Editing a minibinder against an Algoriphagus PKD domain-containing protein

The target is a PKD domain-containing protein from Algoriphagus.

Target sequence: MKKLFLSTILSIFFLGFSTSCSEEDKDNFECAVESGKVDLYHDVDSSDPKTINLELRYVGNHTVLDILWDYGDGTSETVSGKETSHTYADAGNYKVTATFIIQEDSNNFCEFELDENVTAAE

Starting binder sequence: SLKGKWTPKQLRSFIRQMAEIMIETIQEIIDAIENGEDDDIIIELIKELILFYRIRQKLIAMLNQ

The predicted pose of the binder on its target:
């Protein structure tokens, strides 16, 4: 079982980089693969139409470090964990940006920035 | 949506490499079926193939931004 996941990636990795693989080329591709494992999700709070609940969803097996949330209204905060909630003062459309690191180990990590449009309602 | 991190040249290379990984995963599914592997092993391979397809589609979307 283990062979089928790791072995496939290793085989393609070596074949895809057979001529002159650099560490930078491998790191870039690995981060591109990791980027496909993250998504932002949001919903409007059931009790407050100006409160947006936010989640960074990650289906990989590495560590998501603290997330910097920029709420698009001039406020931001760094949050431990993959969930946060924000209450907007005014109804409107906002762009929320999550900035974070996914870390495999102390020497291998990927930086990402995702955004999502949210609507705070009256 | 992931903000622009990769050049178009890098994205085209990643998209090609993802297709190569998907082809290899399909071969592993075929081999697992022919070898009589348990259904749960085959299902996990299929889930992996679907994940690689979704990753590839996201990279294509980034290229078209």
């Amino acid at each position: 079982m283990k062979k089928l996941f790791l072995s496939t990636i290793l085989s393609i990795f070596f074949l895809g980089f057979s001529t002159s693989c650099s560490e930078e080329d491998k790191d870039n591709f690995e981060c591109a693969v990791e980027s496909g494992k993250v998504d932002l999700y949001h919903d409007v709070d059931s009790s407050d139409p100006k409160t947006i609940n936010l989640e960074l969803r990650y289906v990989g097996n590495h560590t998501v470090l603290d997330i910097l949330w920029d709420y698009g209204d001039g406020t931001s905060e760094t949050v431990s964990g993959k969930e946060t909630s924000h209450t907007y003062a005014d109804a409107g459309n906002y762009k929320v940006t999550a900035t974070f690191i996914i870390q495999e180990d102390s020497n291998n990590f990927c930086e990402f920035e995702l955004d999502e449009n949210v609507t705070a309602a009256e | 949506s992931l903000k622009g991190k990769w050049t178009p040249k890098q994205l085209r290379s990643f998209i090609r490499q993802m297709a190569e990984i998907m082809i290899e995963t399909i071969q592993e599914i075929i081999d697992a079926i022919e070898n009589g592997e348990d259904d749960d092993i085959i299902i996990e391979l299929i889930k992996e193939l679907i994940l690689f397809y979704r990753i590839r589609q996201k990279l294509i979307a980034m290229l078209n931004q």

Every structure and outcome described here was computed, so the rankings reflect predictions and not measured affinities.

The first step, K58F in the binder's second helix, ranked far lower than the starting design. Lys58 had rested against the target's Gly36, hydrogen-bonded to its backbone and formed a salt bridge with Asp39. With phenylalanine there, the binder could not be placed reliably. An aromatic ring can make neither polar interaction, which probably accounts for the drop. The starting design remained the running best.

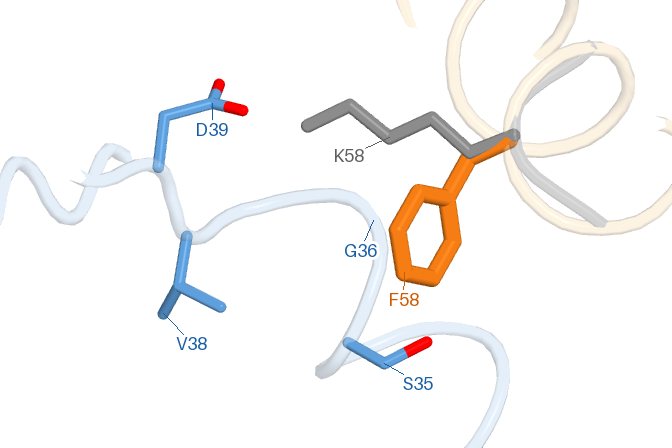
K58F overlaid on the earlier pose near the target's Gly36 and Asp39, with the old side chain in gray, the new one in orange and target residues in blue. Each close-up shows one of several predicted models, with close polar atoms joined by dashes; the text goes by what most predictions agree on, which may be fewer bonds.

E28Q, in the binder's first helix, left the ranking about where it was. Neither the glutamate nor the similarly sized glutamine made lasting contact with the target, so the negative charge seemed to matter little here. The edit was not kept.

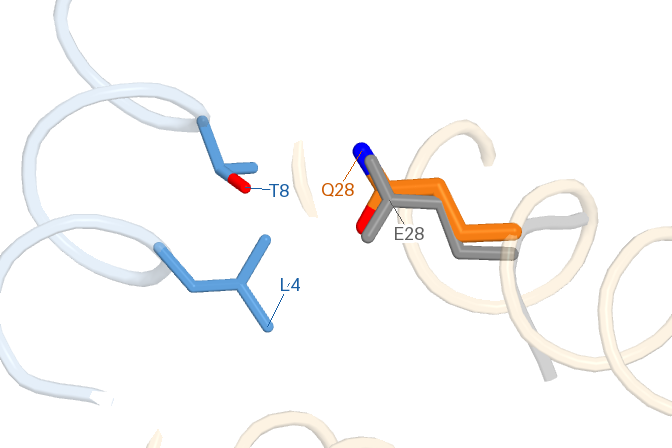
E28Q beside the target's Leu4 and Thr8.

With E28P at the same position, predicted affinity was again essentially unchanged. The proline lay against the target's Phe5, a contact the glutamate had lacked. Proline tends to disrupt helices, so that cost may have offset the gain, or the contact may simply have been worth little. Glu28 stayed.

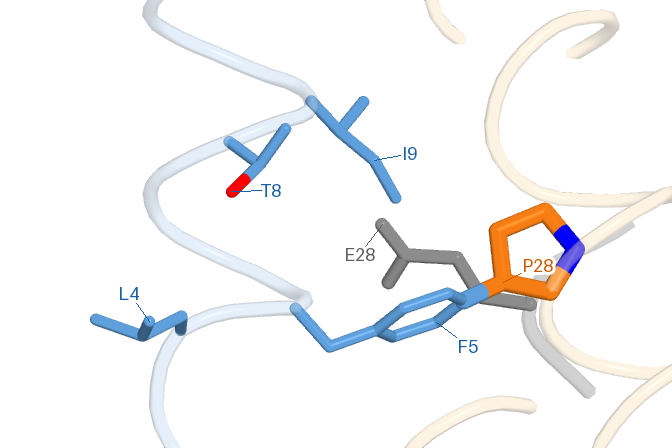
E28P with the target's Leu4, Phe5, Thr8 and Ile9.

E48A, in the binder's second helix, made a poorer predicted binder and was discarded. Glu48 had only grazed the target's Phe5, and the shorter alanine had no persistent partner, while the binder's Leu51 gained a contact with the target's Lys37. These small shifts do not explain the decline.

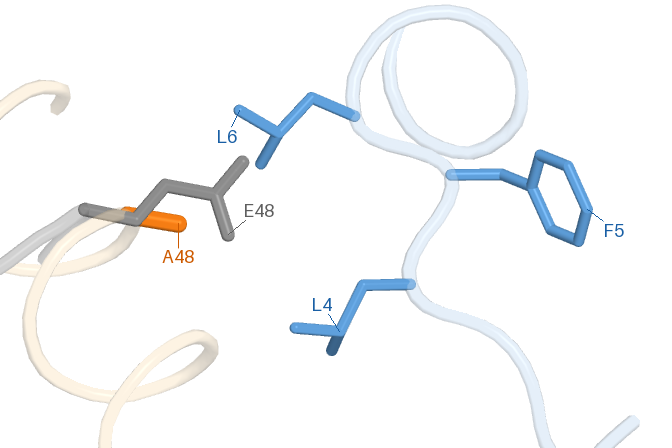
E48A near the target's Leu4, Phe5 and Leu6.

The next step was K5E, in the loop after the binder's short opening strand, and it ranked worse. Lys5 had hydrogen-bonded to the backbone of the target's Glu111 and leaned on Phe112. The variant's position on the target was uncertain. Placing a negative charge near Glu111 and Glu113 plausibly introduced repulsion, and the lysine was retained.

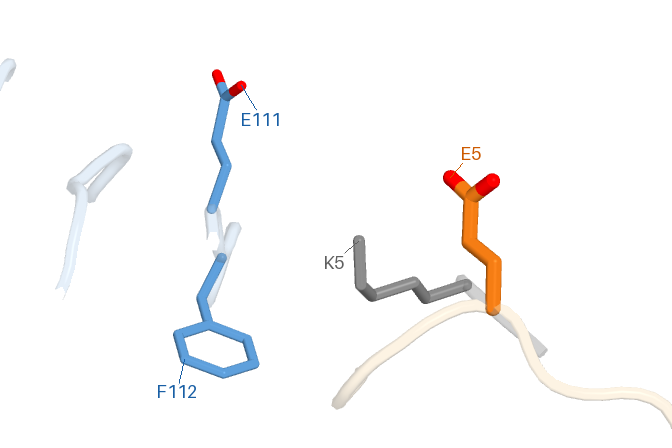
K5E next to the target's Glu111 and Phe112.

F14R, in the binder's first helix, decreased predicted affinity sharply. Phe14 had nestled against Asn28, Phe29 and Ala32 on a target helix, and the arginine variant yielded no dependable model of the complex. This largely nonpolar patch likely suits a ring far better than a flexible, charged side chain that is costly to bury. The edit was dropped.

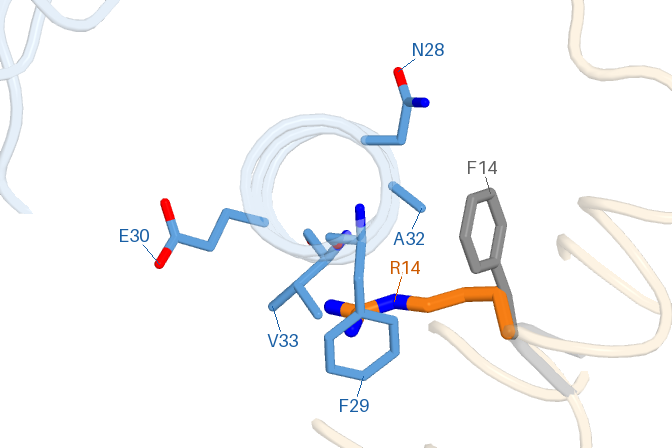
F14R superimposed on the earlier pose, facing the target's Asn28, Phe29, Ala32 and Val33.

The design carrying L2Q, in the binder's strand, ranked level with the running best. Leu2 had touched the target's Phe112 and Leu114, whereas glutamine reached only Leu114. The binder also lost the backbone hydrogen bond from Lys3 to the target's Glu113 and the contact of Lys5 with Phe112. Farther away, its Glu24 and Glu28 picked up the target's Phe13 and Ile9, respectively. Gains and losses may have balanced, and the edit was not adopted.

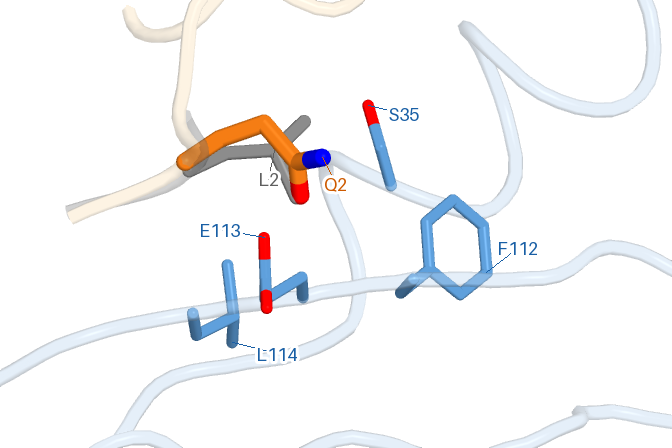
L2Q among the target's Ser35, Phe112, Glu113 and Leu114.

W6S, in the binder's loop, produced a much poorer predicted binder. Trp6 had covered the target's Asn28, Cys31 and Ala32, adjoining the patch under the binder's Phe14. With serine, no arrangement of the two proteins could be trusted. So small a side chain presumably left most of that surface uncovered. The starting design was still the running best.

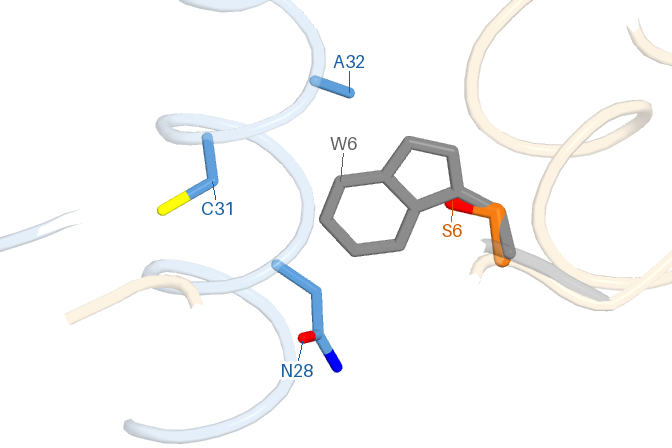
W6S laid over the earlier pose, with the target's Asn28, Cys31 and Ala32.

Q17R, in the binder's first helix, ranked higher. Gln17 had contacted the target's Phe17 and Phe29, and the arginine kept only Phe29, so added contacts do not explain the gain. A positive charge may suit this region, which includes the target's Asp25, although no salt bridge was seen at this step. The Q17R design became the running best.

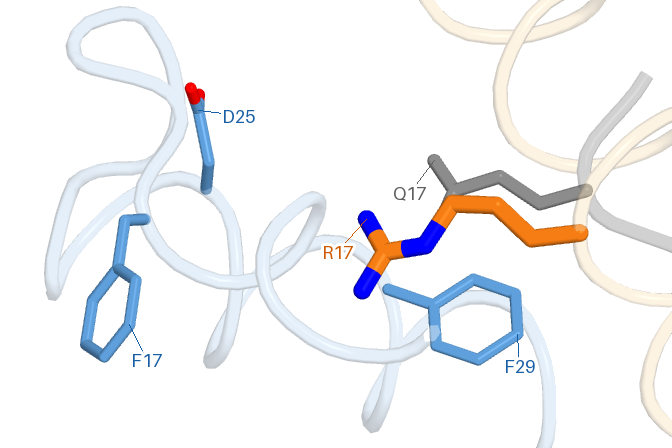
Q17R with the target's Phe17, Asp25 and Phe29.

Adding L59F, in the binder's second helix, made no appreciable difference to predicted affinity. Leu59 had just brushed the target's Ala32 and Ser35, while the larger phenylalanine settled against Ala32. There was apparently room for a ring, but the firmer contact brought no clear benefit, and the edit was set aside.

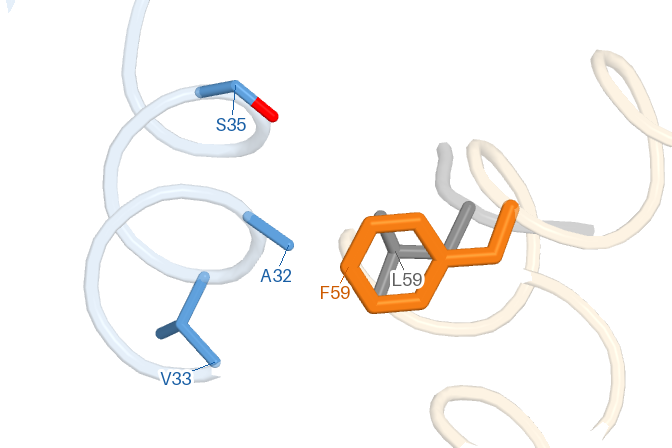
L59F near the target's Ala32, Val33 and Ser35.

A step combining K3Y, W6D and R17F ranked far worse than the running best. In the binder's strand, Lys3 had paired with the target's Glu113 through both a backbone hydrogen bond and a salt bridge. Trp6 had lain across the target's Cys31, Ala32 and Ser35, and Arg17 against Phe29. The variant had no well-defined placement. Losing the tryptophan is a reasonable suspect given W6S, but two positive charges also disappeared from beside an acidic target, so the causes cannot be separated. None of the three was kept.

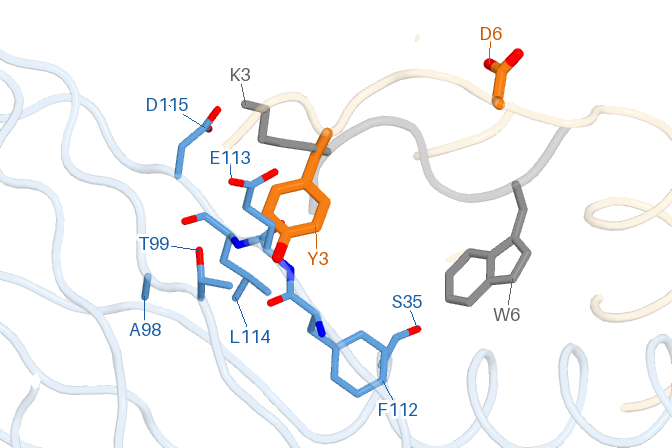
K3Y and W6D overlaid on the earlier pose, with target residues including Ser35, Phe112, Glu113 and Asp115.

R17K ranked about the same as the running best. Like the arginine, the lysine rested on the target's Phe29, and it also reached Phe13. Both residues carry a positive charge at the end of a long chain, and their similar showing suggests that these shared features mattered more than the exact end group. Arg17 was retained.

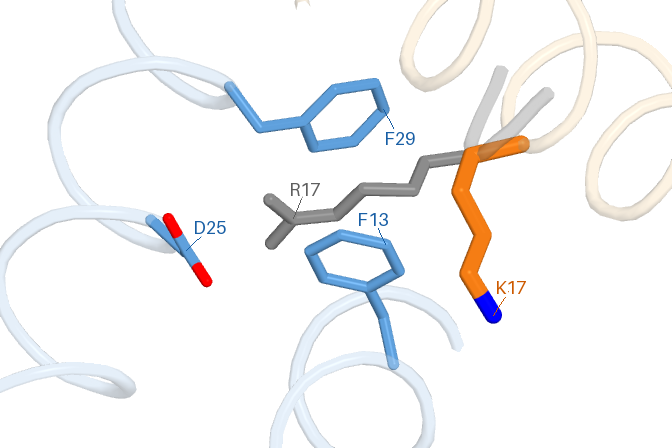
R17K beside the target's Phe13, Asp25 and Phe29.

Predicted affinity held steady with S1N, at the tip of the binder's strand. Ser1 had made a backbone-to-backbone hydrogen bond with the target's Asp115 and a further hydrogen bond to the same residue. Asparagine preserved the backbone bond and exchanged the other for simple packing. Strand pairing relies on main-chain atoms, which may be why the swap was tolerated. It was not carried forward.

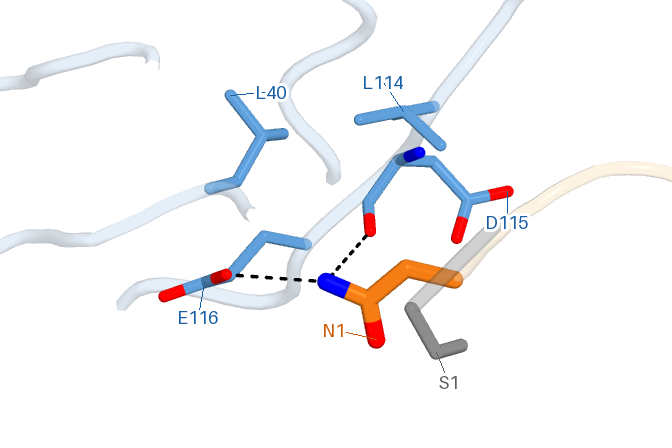
S1N with the target's Leu114, Asp115 and Glu116.

Made together, K5L, W6Y and F14W gave a far poorer predicted binder. The original binder residues had spanned two target surfaces, with Lys5 at Glu111 and Phe112, and Trp6 and Phe14 along the helix from Asn28 to Ser35. The variant could not be positioned with any certainty. Positions 6 and 14 both stayed aromatic, but one shrank and the other grew, which may have spoiled the fit. No single edit can be blamed, and all were discarded.

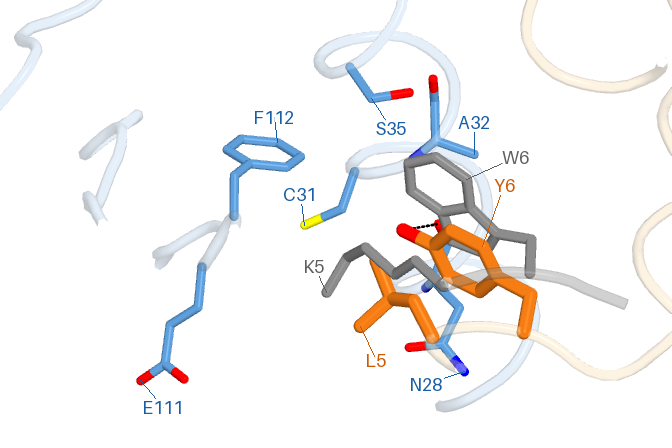
W6Y and K5L near the target's Asn28, Cys31, Ala32, Glu111 and Phe112.

On its own, K5L ranked lower than the running best. Leucine still touched the target's Phe112, and the binder's Leu2 gained a contact with Ser35, but the hydrogen bond to the Glu111 backbone was gone. Since glutamate had also done worse, the lysine's amino group seemed useful in this pose, through its charge or its hydrogen bond. The decline was smaller than in the preceding step, suggesting that the aromatic edits had added to that loss. Lys5 stayed.

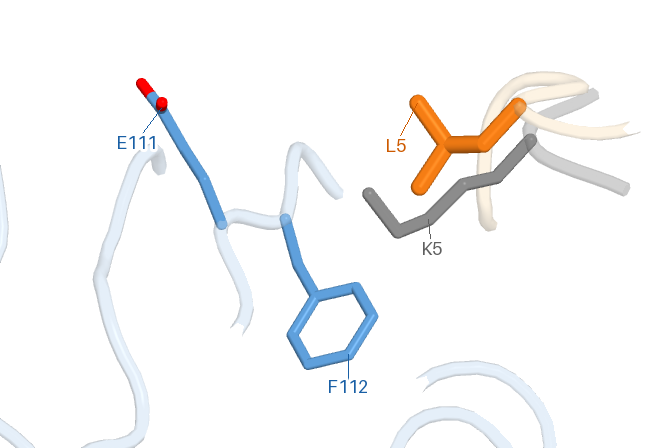
K5L beside the target's Glu111 and Phe112.

With Q10Y, in the binder's first helix, predicted affinity decreased steeply. Gln10 had made only glancing contact with the target's Asn28, yet the tyrosine variant gave no credible docked structure. The lost contact is too small to explain this, though a bulky ring might have crowded the target helix. The edit was rejected.

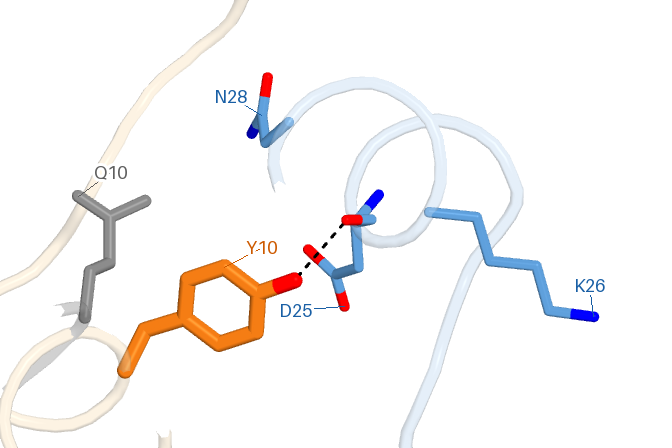
Q10Y near the target's Asp25, Lys26 and Asn28.

L2M, in the binder's strand, yielded a better predicted binder. Methionine kept the leucine's contacts with the target's Phe112 and Leu114 and extended to Ser35, linking the target's strand and helix. Its unbranched, nonpolar chain probably filled this space better than either branched leucine or polar glutamine. The design with Q17R and L2M became the running best.

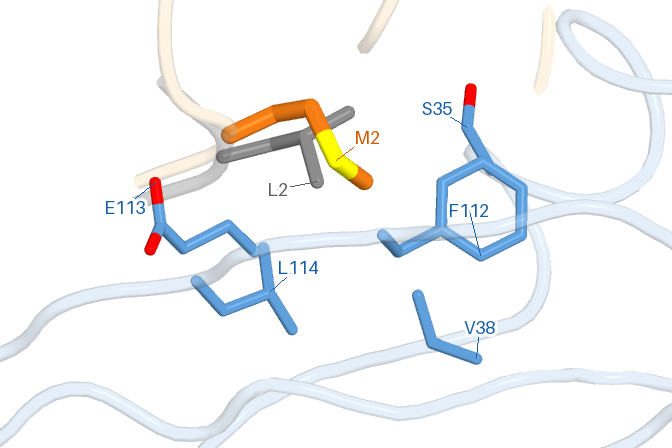
L2M among the target's Ser35, Val38, Phe112 and Leu114.

The combination of G4P, F14Y and L59F ranked higher than the running best and was kept. In the binder's loop, Gly4 had lacked a consistent partner, whereas proline met the target's Phe112 and may also have stiffened the backbone. Tyr14 retained the phenylalanine's contacts with the target's Asn28, Phe29 and Ala32, and Phe59 sat against Ala32 as the leucine had. The pose shifted, and the binder's Arg17 formed a salt bridge with the target's Asp25. Meanwhile, the binder's Lys5 lost its contacts with Glu111 and Phe112, and Trp6 lost one with Asn28, so these were evidently dispensable in the new arrangement. L59F alone had been neutral in an earlier design, but the gain cannot be assigned to any one edit.

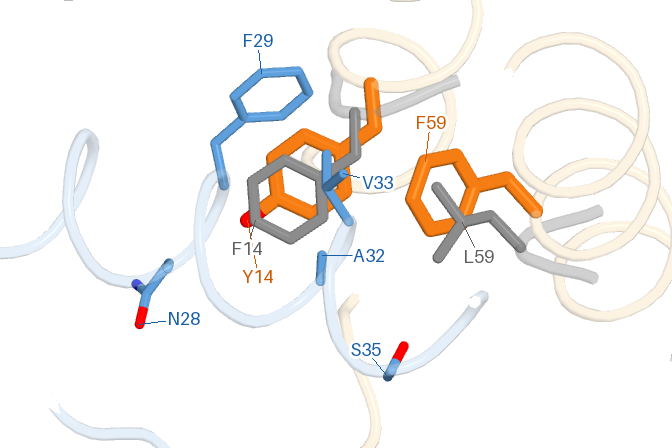
F14Y and L59F with the target's Asn28, Phe29, Ala32, Val33 and Ser35.

That design was the best overall. Carrying L2M, G4P, F14Y, Q17R and L59F, it ranked far higher than the start and had a confidently predicted interface.

Final binder sequence: SMKPKWTPKQLRSYIRRMAEIMIETIQEIIDAIENGEDDDIIIELIKELILFYRIRQKFIAMLNQ

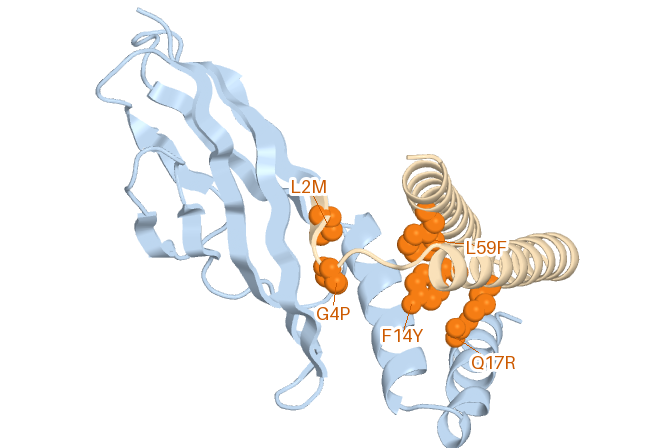
The whole final complex, with the target in pale blue, the binder in pale orange and the side chains that differ from the start as orange spheres.

For this target, the predictions favor a binder that pairs with an exposed strand while covering the neighboring helix. Binder positions 1 and 3 supply backbone hydrogen bonds to the target's Asp115 and Glu113, with serine or asparagine acceptable at position 1. A flexible, nonpolar methionine is preferred at position 2, where it reaches Ser35, Phe112 and Leu114. Proline at position 4 adds a contact with Phe112, though it was tested only in combination.

Along the target helix, the models favor tryptophan at binder position 6, over Cys31 and Ala32, and phenylalanine or tyrosine at position 14, over Asn28, Phe29 and Ala32. The binder's Met18 and Ile21 against Phe29, and Ile55 against Val33, Gly36 and Lys37, extend this nonpolar face but were never varied. Position 59 accepts leucine or phenylalanine. Around the edges, positive side chains are favored: arginine or lysine at 17, near the target's Phe29 and Asp25, and lysine at 58, for Gly36 and Asp39. Lysine was also preferred at position 5, at least before the pose shifted.

The predictions argue against a small polar residue at binder position 6, arginine at 14, an aromatic ring at 10 or 58, glutamate or leucine at 5, and alanine at 48. Position 28 tolerated both replacements tried, but positions 10 and 48 showed that a residue with little target contact is not necessarily safe to change.